Interviewer: The target is a ParB/Sulfiredoxin domain-containing protein from unclassified Kyanoviridae: MMKILDKVTWINPNLCDPPHKVTHLEKFLELCDMFYTIGWDISKPPLLGYPIYKKIQLISGSHRWAAAVRANIKIPVIIYSYEQIYEIWGSDTWLLILDTAKNIKYN

The starting antibody Fv, numbered sequentially along each chain, is: VH: EVQLLESGGGLVQPGGSLRLSCAVSGITGSNFPVNWVRQAPGKGLEWIGIIMANGETEYATWAKGRFTISRDNSKNTVYLQMNSLRAEDTAVYYCARLDAGFLRIFGLDLWGQGTLVTVSS VL: DIQMTQSPSSVSASVGDRVTITCQSSPSSDDLSVSWYQQKPGKAPKLLIYEASNLASGVPSRFSGSGSGTDFTLTISSLQPEDFATYYCGGFDIFDLVMTFGGGTKVEIK

This is the structural model for those sequences.
């Protein structure tokens, strides 16, 4: 279970990048209407992301992100560290990124 | 050059148990998520469950309680423990890598050859 | 518990035909990643399309994928003899880490 005890952070969606371009206009417009009227739908899972320099790279939720930008509301995100991503997903890409991030911090 | 190879299939009686193995060979820099998928003769693909690199698991609702996925990273092997087997569990069982490159792909890009499990008296 | 409803269950087609296969997810999920697979008799499935529209490595460009909301499509623009196979969609829920396959579509020679 990836979700149960993870900390949710409510952040400005302009501090995030979406995983895809928004391609489903109807879905986007429906979300905008809902977000304008009642805000974020907390009955749905939070977004998932990881830090990349000054931003959060989202893994999914392009339409919810875009609607939140339009509606000017904060979004709930579980932000994974590079260590957590490597431990869960095991990609060599994440090991390289983790090593680079540690070296940037030095000095 | 990474390969998956299932083993442990065979004939088993109803109510019996069987453990399948998925051996990972070739050069890899890290573990990866492994799925188990089965296919009954003449039928479609049926997802059983997944084990993540860190050992966390998720299952199809129908598989919970009877099927357990585990891994031994020291042996580069993933296991599927099947209990209380029934005739409808007769299938070819595949293991498959979930490729989650840059957390964007999410496809089963590497499959084993499959191992046949037959549940019959 | 995402369901993937795939149609048609079979298609009779000739070499050179355009073939379209559809898959519908229910319920809708913002965390769904859709993939397409080809399977020939006696062989393991092969990944064709990931993330609804991206070709996997080595897959011919006559294959394409698209998707909108809950509806996803695999298209073979000009069917070749080696394309007679069974095709499956798969939906992976990124948040819950669960997957579901569609029922499959058998593409047969007419």

Designer: All structures and outcomes here are computed predictions, untested by experiment.

Interviewer: What happens with VH Ala53→His + VH Glu58→Met + VL Asp30→Glu?

Designer: That mutant is a far poorer predicted binder, with no reliably modelled complex. VH Ala53 lies against target Trp89 and shares a backbone hydrogen bond with target Ile88, so histidine may crowd it. Lengthening VL Asp30 could also disturb its salt bridges to target Lys27 and Arg64.

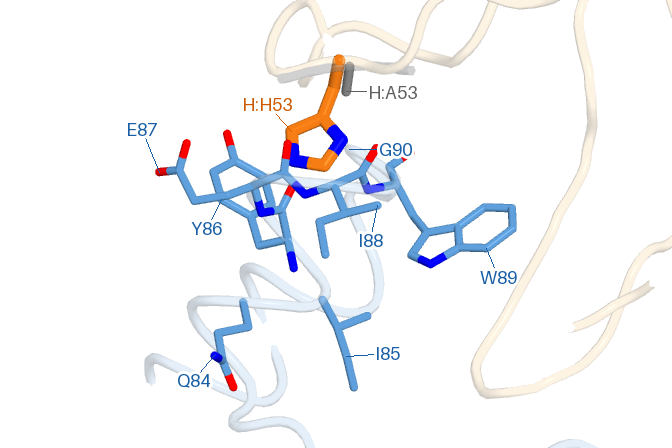
VH Ala53→His overlaid on the earlier pose near Ile88 and Trp89, with the old side chain gray, the new orange and target residues blue. Dashes in these pictures mark polar contacts in a single prediction; a bond that most other predictions lack is treated as absent in the text.

Interviewer: And VH Phe102→Met + VL Ser29→Gln?

Designer: The result is a poorer predicted binder. VH Phe102 rests on target Thr93, while VL Ser29 only grazes target Lys27. The mutant's placement is uncertain, leaving the cause unclear.

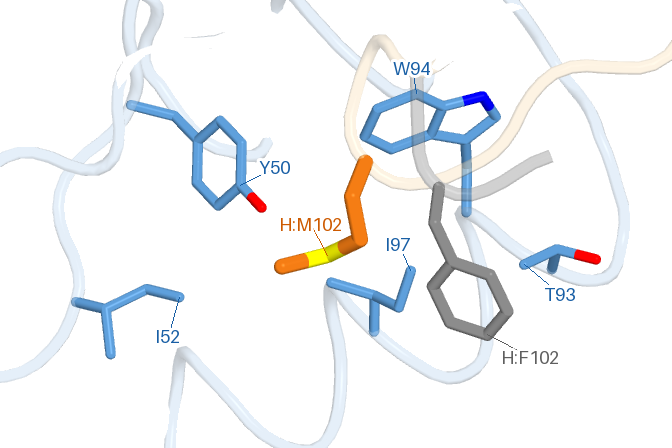
VH Phe102→Met near target Tyr50 and Thr93.

Interviewer: What about VH Asn31→Ser + VH Phe102→Val?

Designer: Again a poorer predicted binder, without a dependable pose. VH Asn31 only brushes target Trp89 and Gly90, so valine may be a bad fit near target Thr93, though neither change is tested alone.

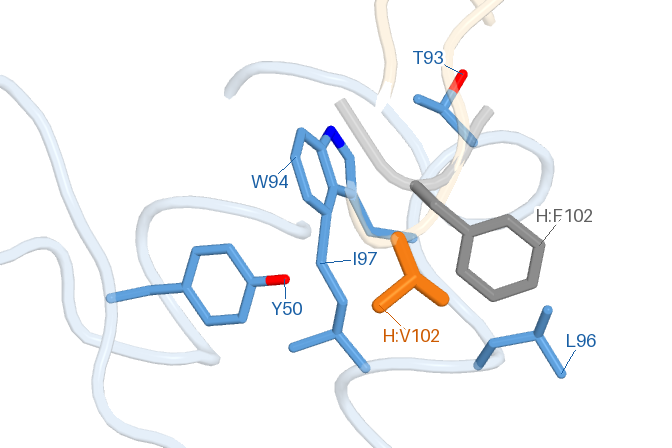
VH Phe102→Val near target Thr93 and Ile97.

Interviewer: How does VH Ile105→Phe + VL Phe95→Tyr fare?

Designer: It is a better predicted binder and becomes the working design. VL Tyr95 still lies against target Pro45, Pro46 and Leu48, and adds hydrogen bonds to target Ser60, Arg64 and the Pro46 backbone, although VL Asp30 loses its salt bridges. The hydroxyl plausibly suits this polar rim. VH position 105 makes no stable contact either way, but could contribute indirectly.

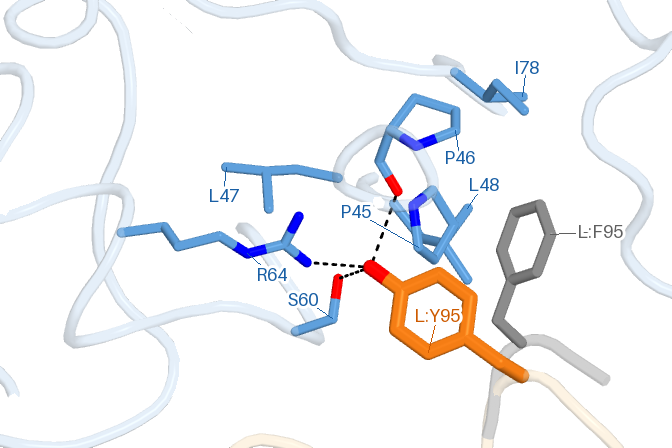
VL Phe95→Tyr among target Pro46, Ser60 and Arg64.

Interviewer: From there, VH Ala53→Val + VH Leu103→Met + VL Asp31→Ser?

Designer: They give a much poorer predicted binder that cannot be placed confidently. VH Leu103 nestles among target Tyr50, Ile59, Ile85 and Trp89, where flexible methionine may fit less well. Valine might strain the backbone bond to target Ile88, and serine might lose VL Asp31's bond to target Gly61.

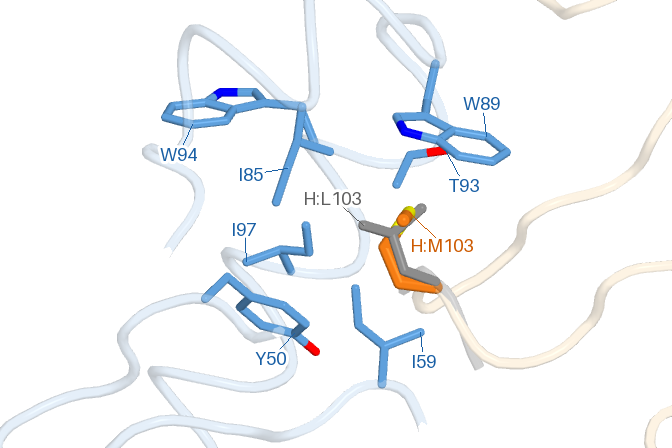
VH Leu103→Met among target Tyr50, Ile59 and Trp89.

Interviewer: And VH Ala100→Tyr + VL Asp31→Ser?

Designer: This too is a far poorer predicted binder, with an unresolved pose. VH Ala100 touches target Trp89, perhaps leaving no room for a ring. However, the VL change recurs from the previous mutant and could be responsible.

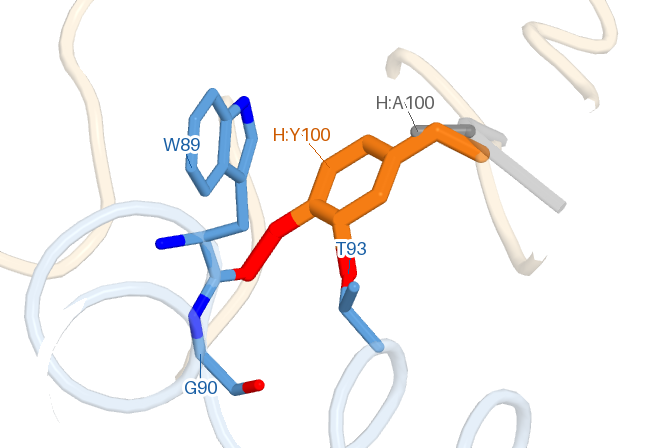
VH Ala100→Tyr beside target Trp89 and Thr93.

Interviewer: What does VL Tyr95→Glu + VL Leu97→His do?

Designer: It makes a poorer predicted binder. VL Glu95 bonds to target Ser60 and forms a salt bridge with Arg64, but gives up the packing against target Pro45, Pro46 and Leu48. VL His97 keeps target Trp89 and loses Met1. A charge pair apparently cannot replace that nonpolar contact.

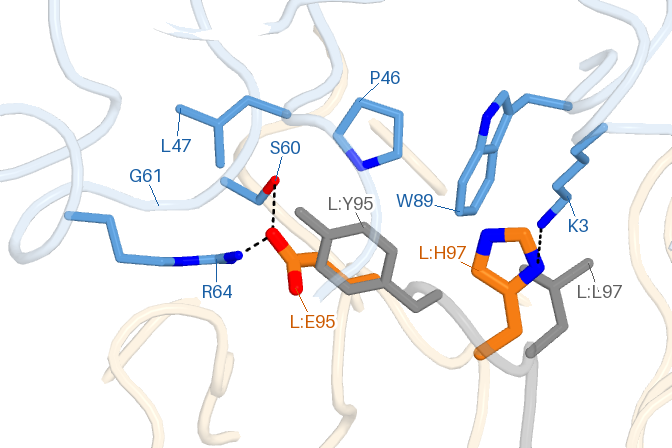
VL Tyr95→Glu + VL Leu97→His near target Ser60, Arg64 and Trp89.

Interviewer: How about VH Ser30→Asp + VL Asp30→Val?

Designer: A far poorer predicted binder results, with no trustworthy pose. VH Ser30 hydrogen-bonds to target Asp92, which would probably repel another aspartate. Valine, meanwhile, lacks the polar side chain that VL Asp30 offers target Ser62 and His63.

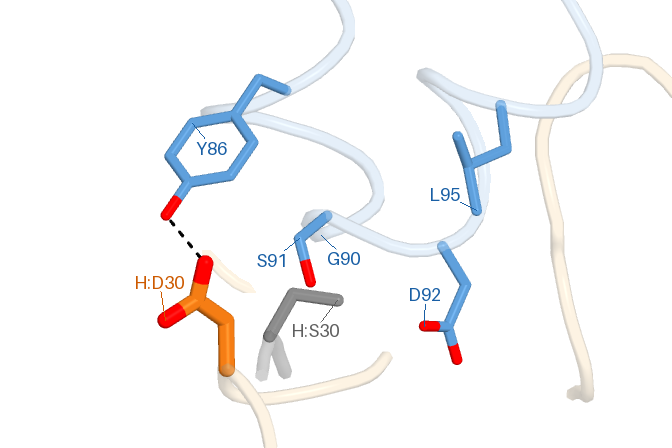
VH Ser30→Asp near target Ser91 and Asp92.

Interviewer: And VH Asn54→Gly + VH Glu56→Gly + VL Asp96→Asn?

Designer: That is a much poorer predicted binder, and its position is uncertain. Of the three original residues, only VH Asn54 makes substantial contact, against target Glu87 and Ile88. Two glycines may sacrifice that packing and loosen the loop's backbone pairing.

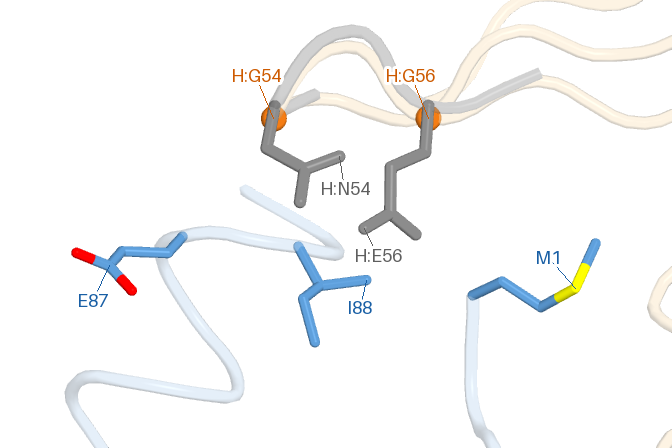
VH Asn54→Gly + VH Glu56→Gly overlaid on the earlier pose near target Glu87 and Ile88.

Interviewer: What of VH Ser30→Gly + VH Pro33→Tyr + VH Leu103→Phe?

Designer: The combination is a far poorer predicted binder, lacking a reliable complex. Glycine removes the hydroxyl near target Asp92. VH Pro33 and Leu103 both touch target Trp89, so two added rings could overcrowd it.

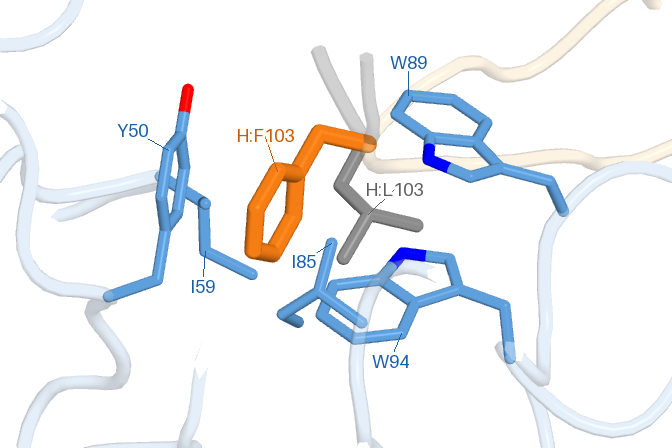
VH Leu103→Phe near target Ile59 and Trp89.

Interviewer: And VH Phe102→Gly + VL Asp96→Tyr + VL Leu97→Arg?

Designer: This is a far better predicted binder, and all three changes enter the working design. VL Tyr96 packs against target Pro45, where aspartate only grazed target Met1. VL Arg97 trades contact with target Met1 and Trp89 for a hydrogen bond to target Tyr80. VH Gly102 loses the backbone bond to target Tyr50 and hardly meets the surface, but may relax its loop. Elsewhere, VL Asp30 gains bonds to the target backbone and VL Tyr95 loses one. No single change can take the credit.

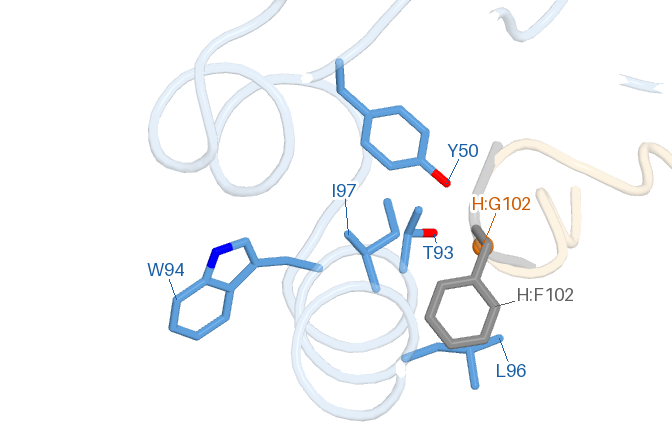
VH Phe102→Gly near target Tyr50 and Thr93.

Interviewer: What comes of VH Ser30→Leu + VH Leu103→Phe + VH Phe106→Asp?

Designer: A poorer predicted binder. VH Leu30 loses the hydrogen bonds to target Ser91 and Asp92, and VH Asp106 abandons target Trp89. VH Phe103 stays in the hydrophobic patch, exchanging target Thr93 and Ile97 for Tyr80, so the other changes may cost more.

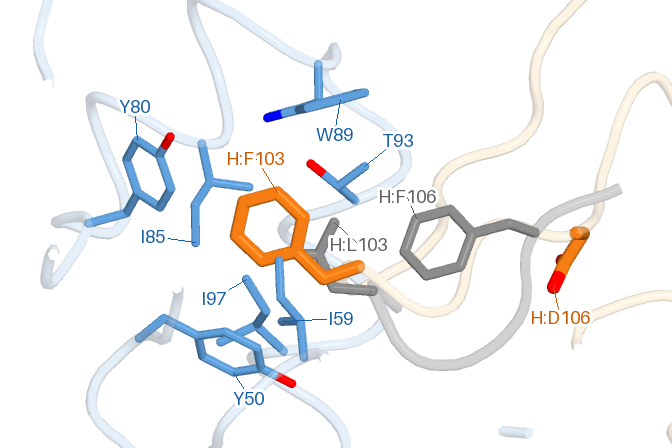
VH Leu103→Phe + VH Phe106→Asp near target Tyr80 and Trp89.

Interviewer: And VH Glu58→Lys + VL Tyr95→Phe?

Designer: It is a comparable predicted binder, so the working design stays. Neither residue at VH position 58 holds a steady contact. VL Phe95 keeps target Pro45, Pro46 and Leu48 and adds Ile4, suggesting that the ring now matters more than the hydroxyl.

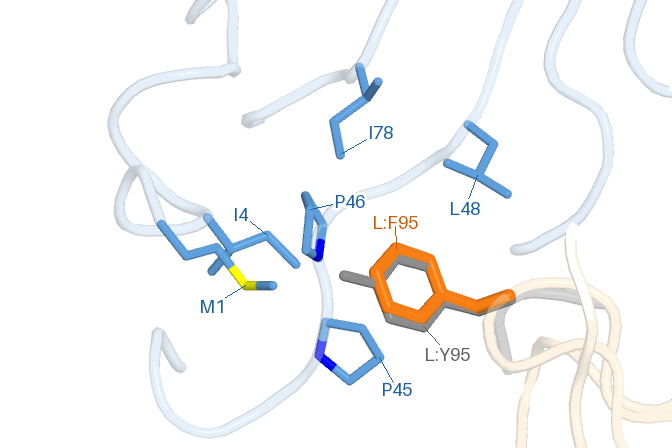
VL Tyr95→Phe near target Ile4, Pro45 and Leu48.

Interviewer: How does VH Phe32→Gly + VH Ala100→Ser + VL Asp93→Tyr compare?

Designer: It comes out a better predicted binder and is the new working design. VH Ser100 preserves the packing against target Trp89 and adds a hydrogen bond to target Thr93, a plausible benefit of a small polar residue. The other two positions make little or no contact before or after, but may act indirectly. VH Glu58 also gains a salt bridge to target Lys3, while VL Asp31 loses one to target Arg64.

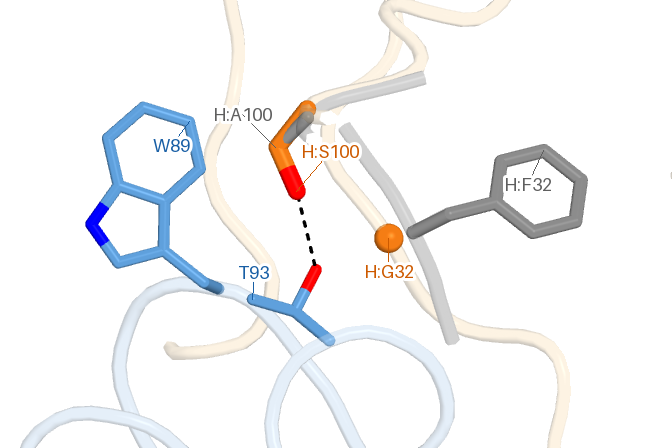
VH Ala100→Ser + VH Phe32→Gly beside target Trp89 and Thr93.

Interviewer: What about VH Met52→Lys + VH Gly102→Pro + VL Ile94→Leu?

Designer: Those yield a far poorer predicted binder with no convincing pose. Lysine brings charge to where VH Met52 meets hydrophobic target Ile88 and Trp89. Proline may constrain the loop, and leucine may alter the fit against target Ile59.

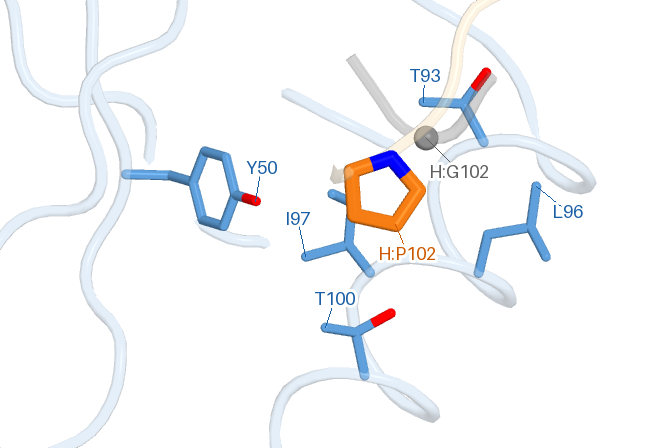
VH Gly102→Pro overlaid on the earlier pose near target Thr93 and Leu96.

Interviewer: And VL Ile94→Val + VL Tyr95→Leu + VL Arg97→Tyr?

Designer: The mutant is a much poorer predicted binder. VL Leu95 loses target Pro46 and Leu48, which may hurt. Yet VL Val94 and Tyr97 both gain packing, including against target Trp89, so the contacts do not explain the size of the drop.

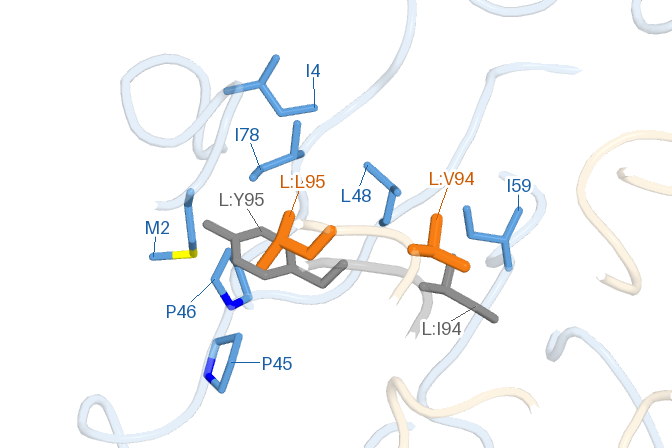
VL Tyr95→Leu + VL Ile94→Val near target Pro45, Leu48 and Ile59.

Interviewer: What happens with VL Ile94→Ser + VL Tyr95→Phe?

Designer: That pair makes a poorer predicted binder. VL Ser94 only skims target Ile59, where isoleucine packed, and the salt bridge to target Lys3 disappears. VL Phe95 keeps the ring contacts and was tolerated earlier, so serine is the likelier cause.

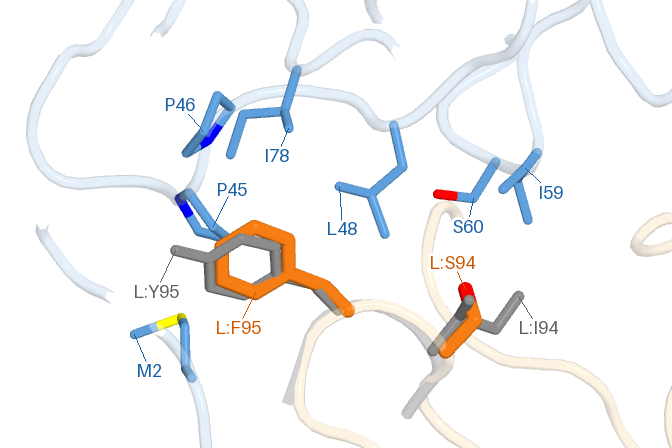
VL Tyr95→Phe + VL Ile94→Ser near target Leu48 and Ile59.

Interviewer: Which design is best overall?

Designer: The working design, a far better predicted binder than the start. It carries VH Phe32→Gly + Ala100→Ser + Phe102→Gly + Ile105→Phe and VL Asp93→Tyr + Phe95→Tyr + Asp96→Tyr + Leu97→Arg: VH: EVQLLESGGGLVQPGGSLRLSCAVSGITGSNGPVNWVRQAPGKGLEWIGIIMANGETEYATWAKGRFTISRDNSKNTVYLQMNSLRAEDTAVYYCARLDSGGLRFFGLDLWGQGTLVTVSS VL: DIQMTQSPSSVSASVGDRVTITCQSSPSSDDLSVSWYQQKPGKAPKLLIYEASNLASGVPSRFSGSGSGTDFTLTISSLQPEDFATYYCGGFYIYYRVMTFGGGTKVEIK

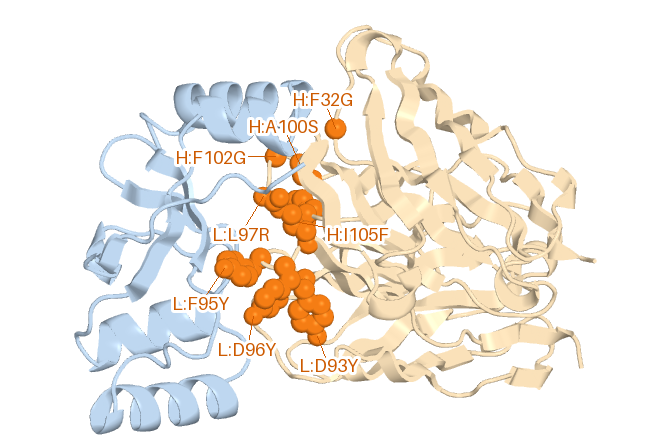
The final complex, target pale blue and binder pale orange, with changed side chains as orange spheres.

Interviewer: What does this target want from a binder?

Designer: The predictions favor nonpolar side chains around target Trp89, supplied by VH Pro33, Met52, Leu98, Leu103 and Phe106 and VL Phe92, with small residues at VH 53 and 100. They also favor VL Ile94 against target Ile59, and an aromatic ring at VL 95 over target Pro45, Pro46 and Leu48, with VL Tyr96 alongside.

Polar contacts surround that core. VH Ala53 and Asn54 pair with the backbone of target Ile88 and Glu87, VL Asp30 and Asp31 engage the target from Ser60 to Arg64, and VH Glu58 meets target Lys3.

The predictions disfavor adding charge or bulk around target Trp89, removing the ring at VL 95, and stripping polar groups from position 30 of either antibody chain. Because every mutant combines changes, these preferences remain inferences.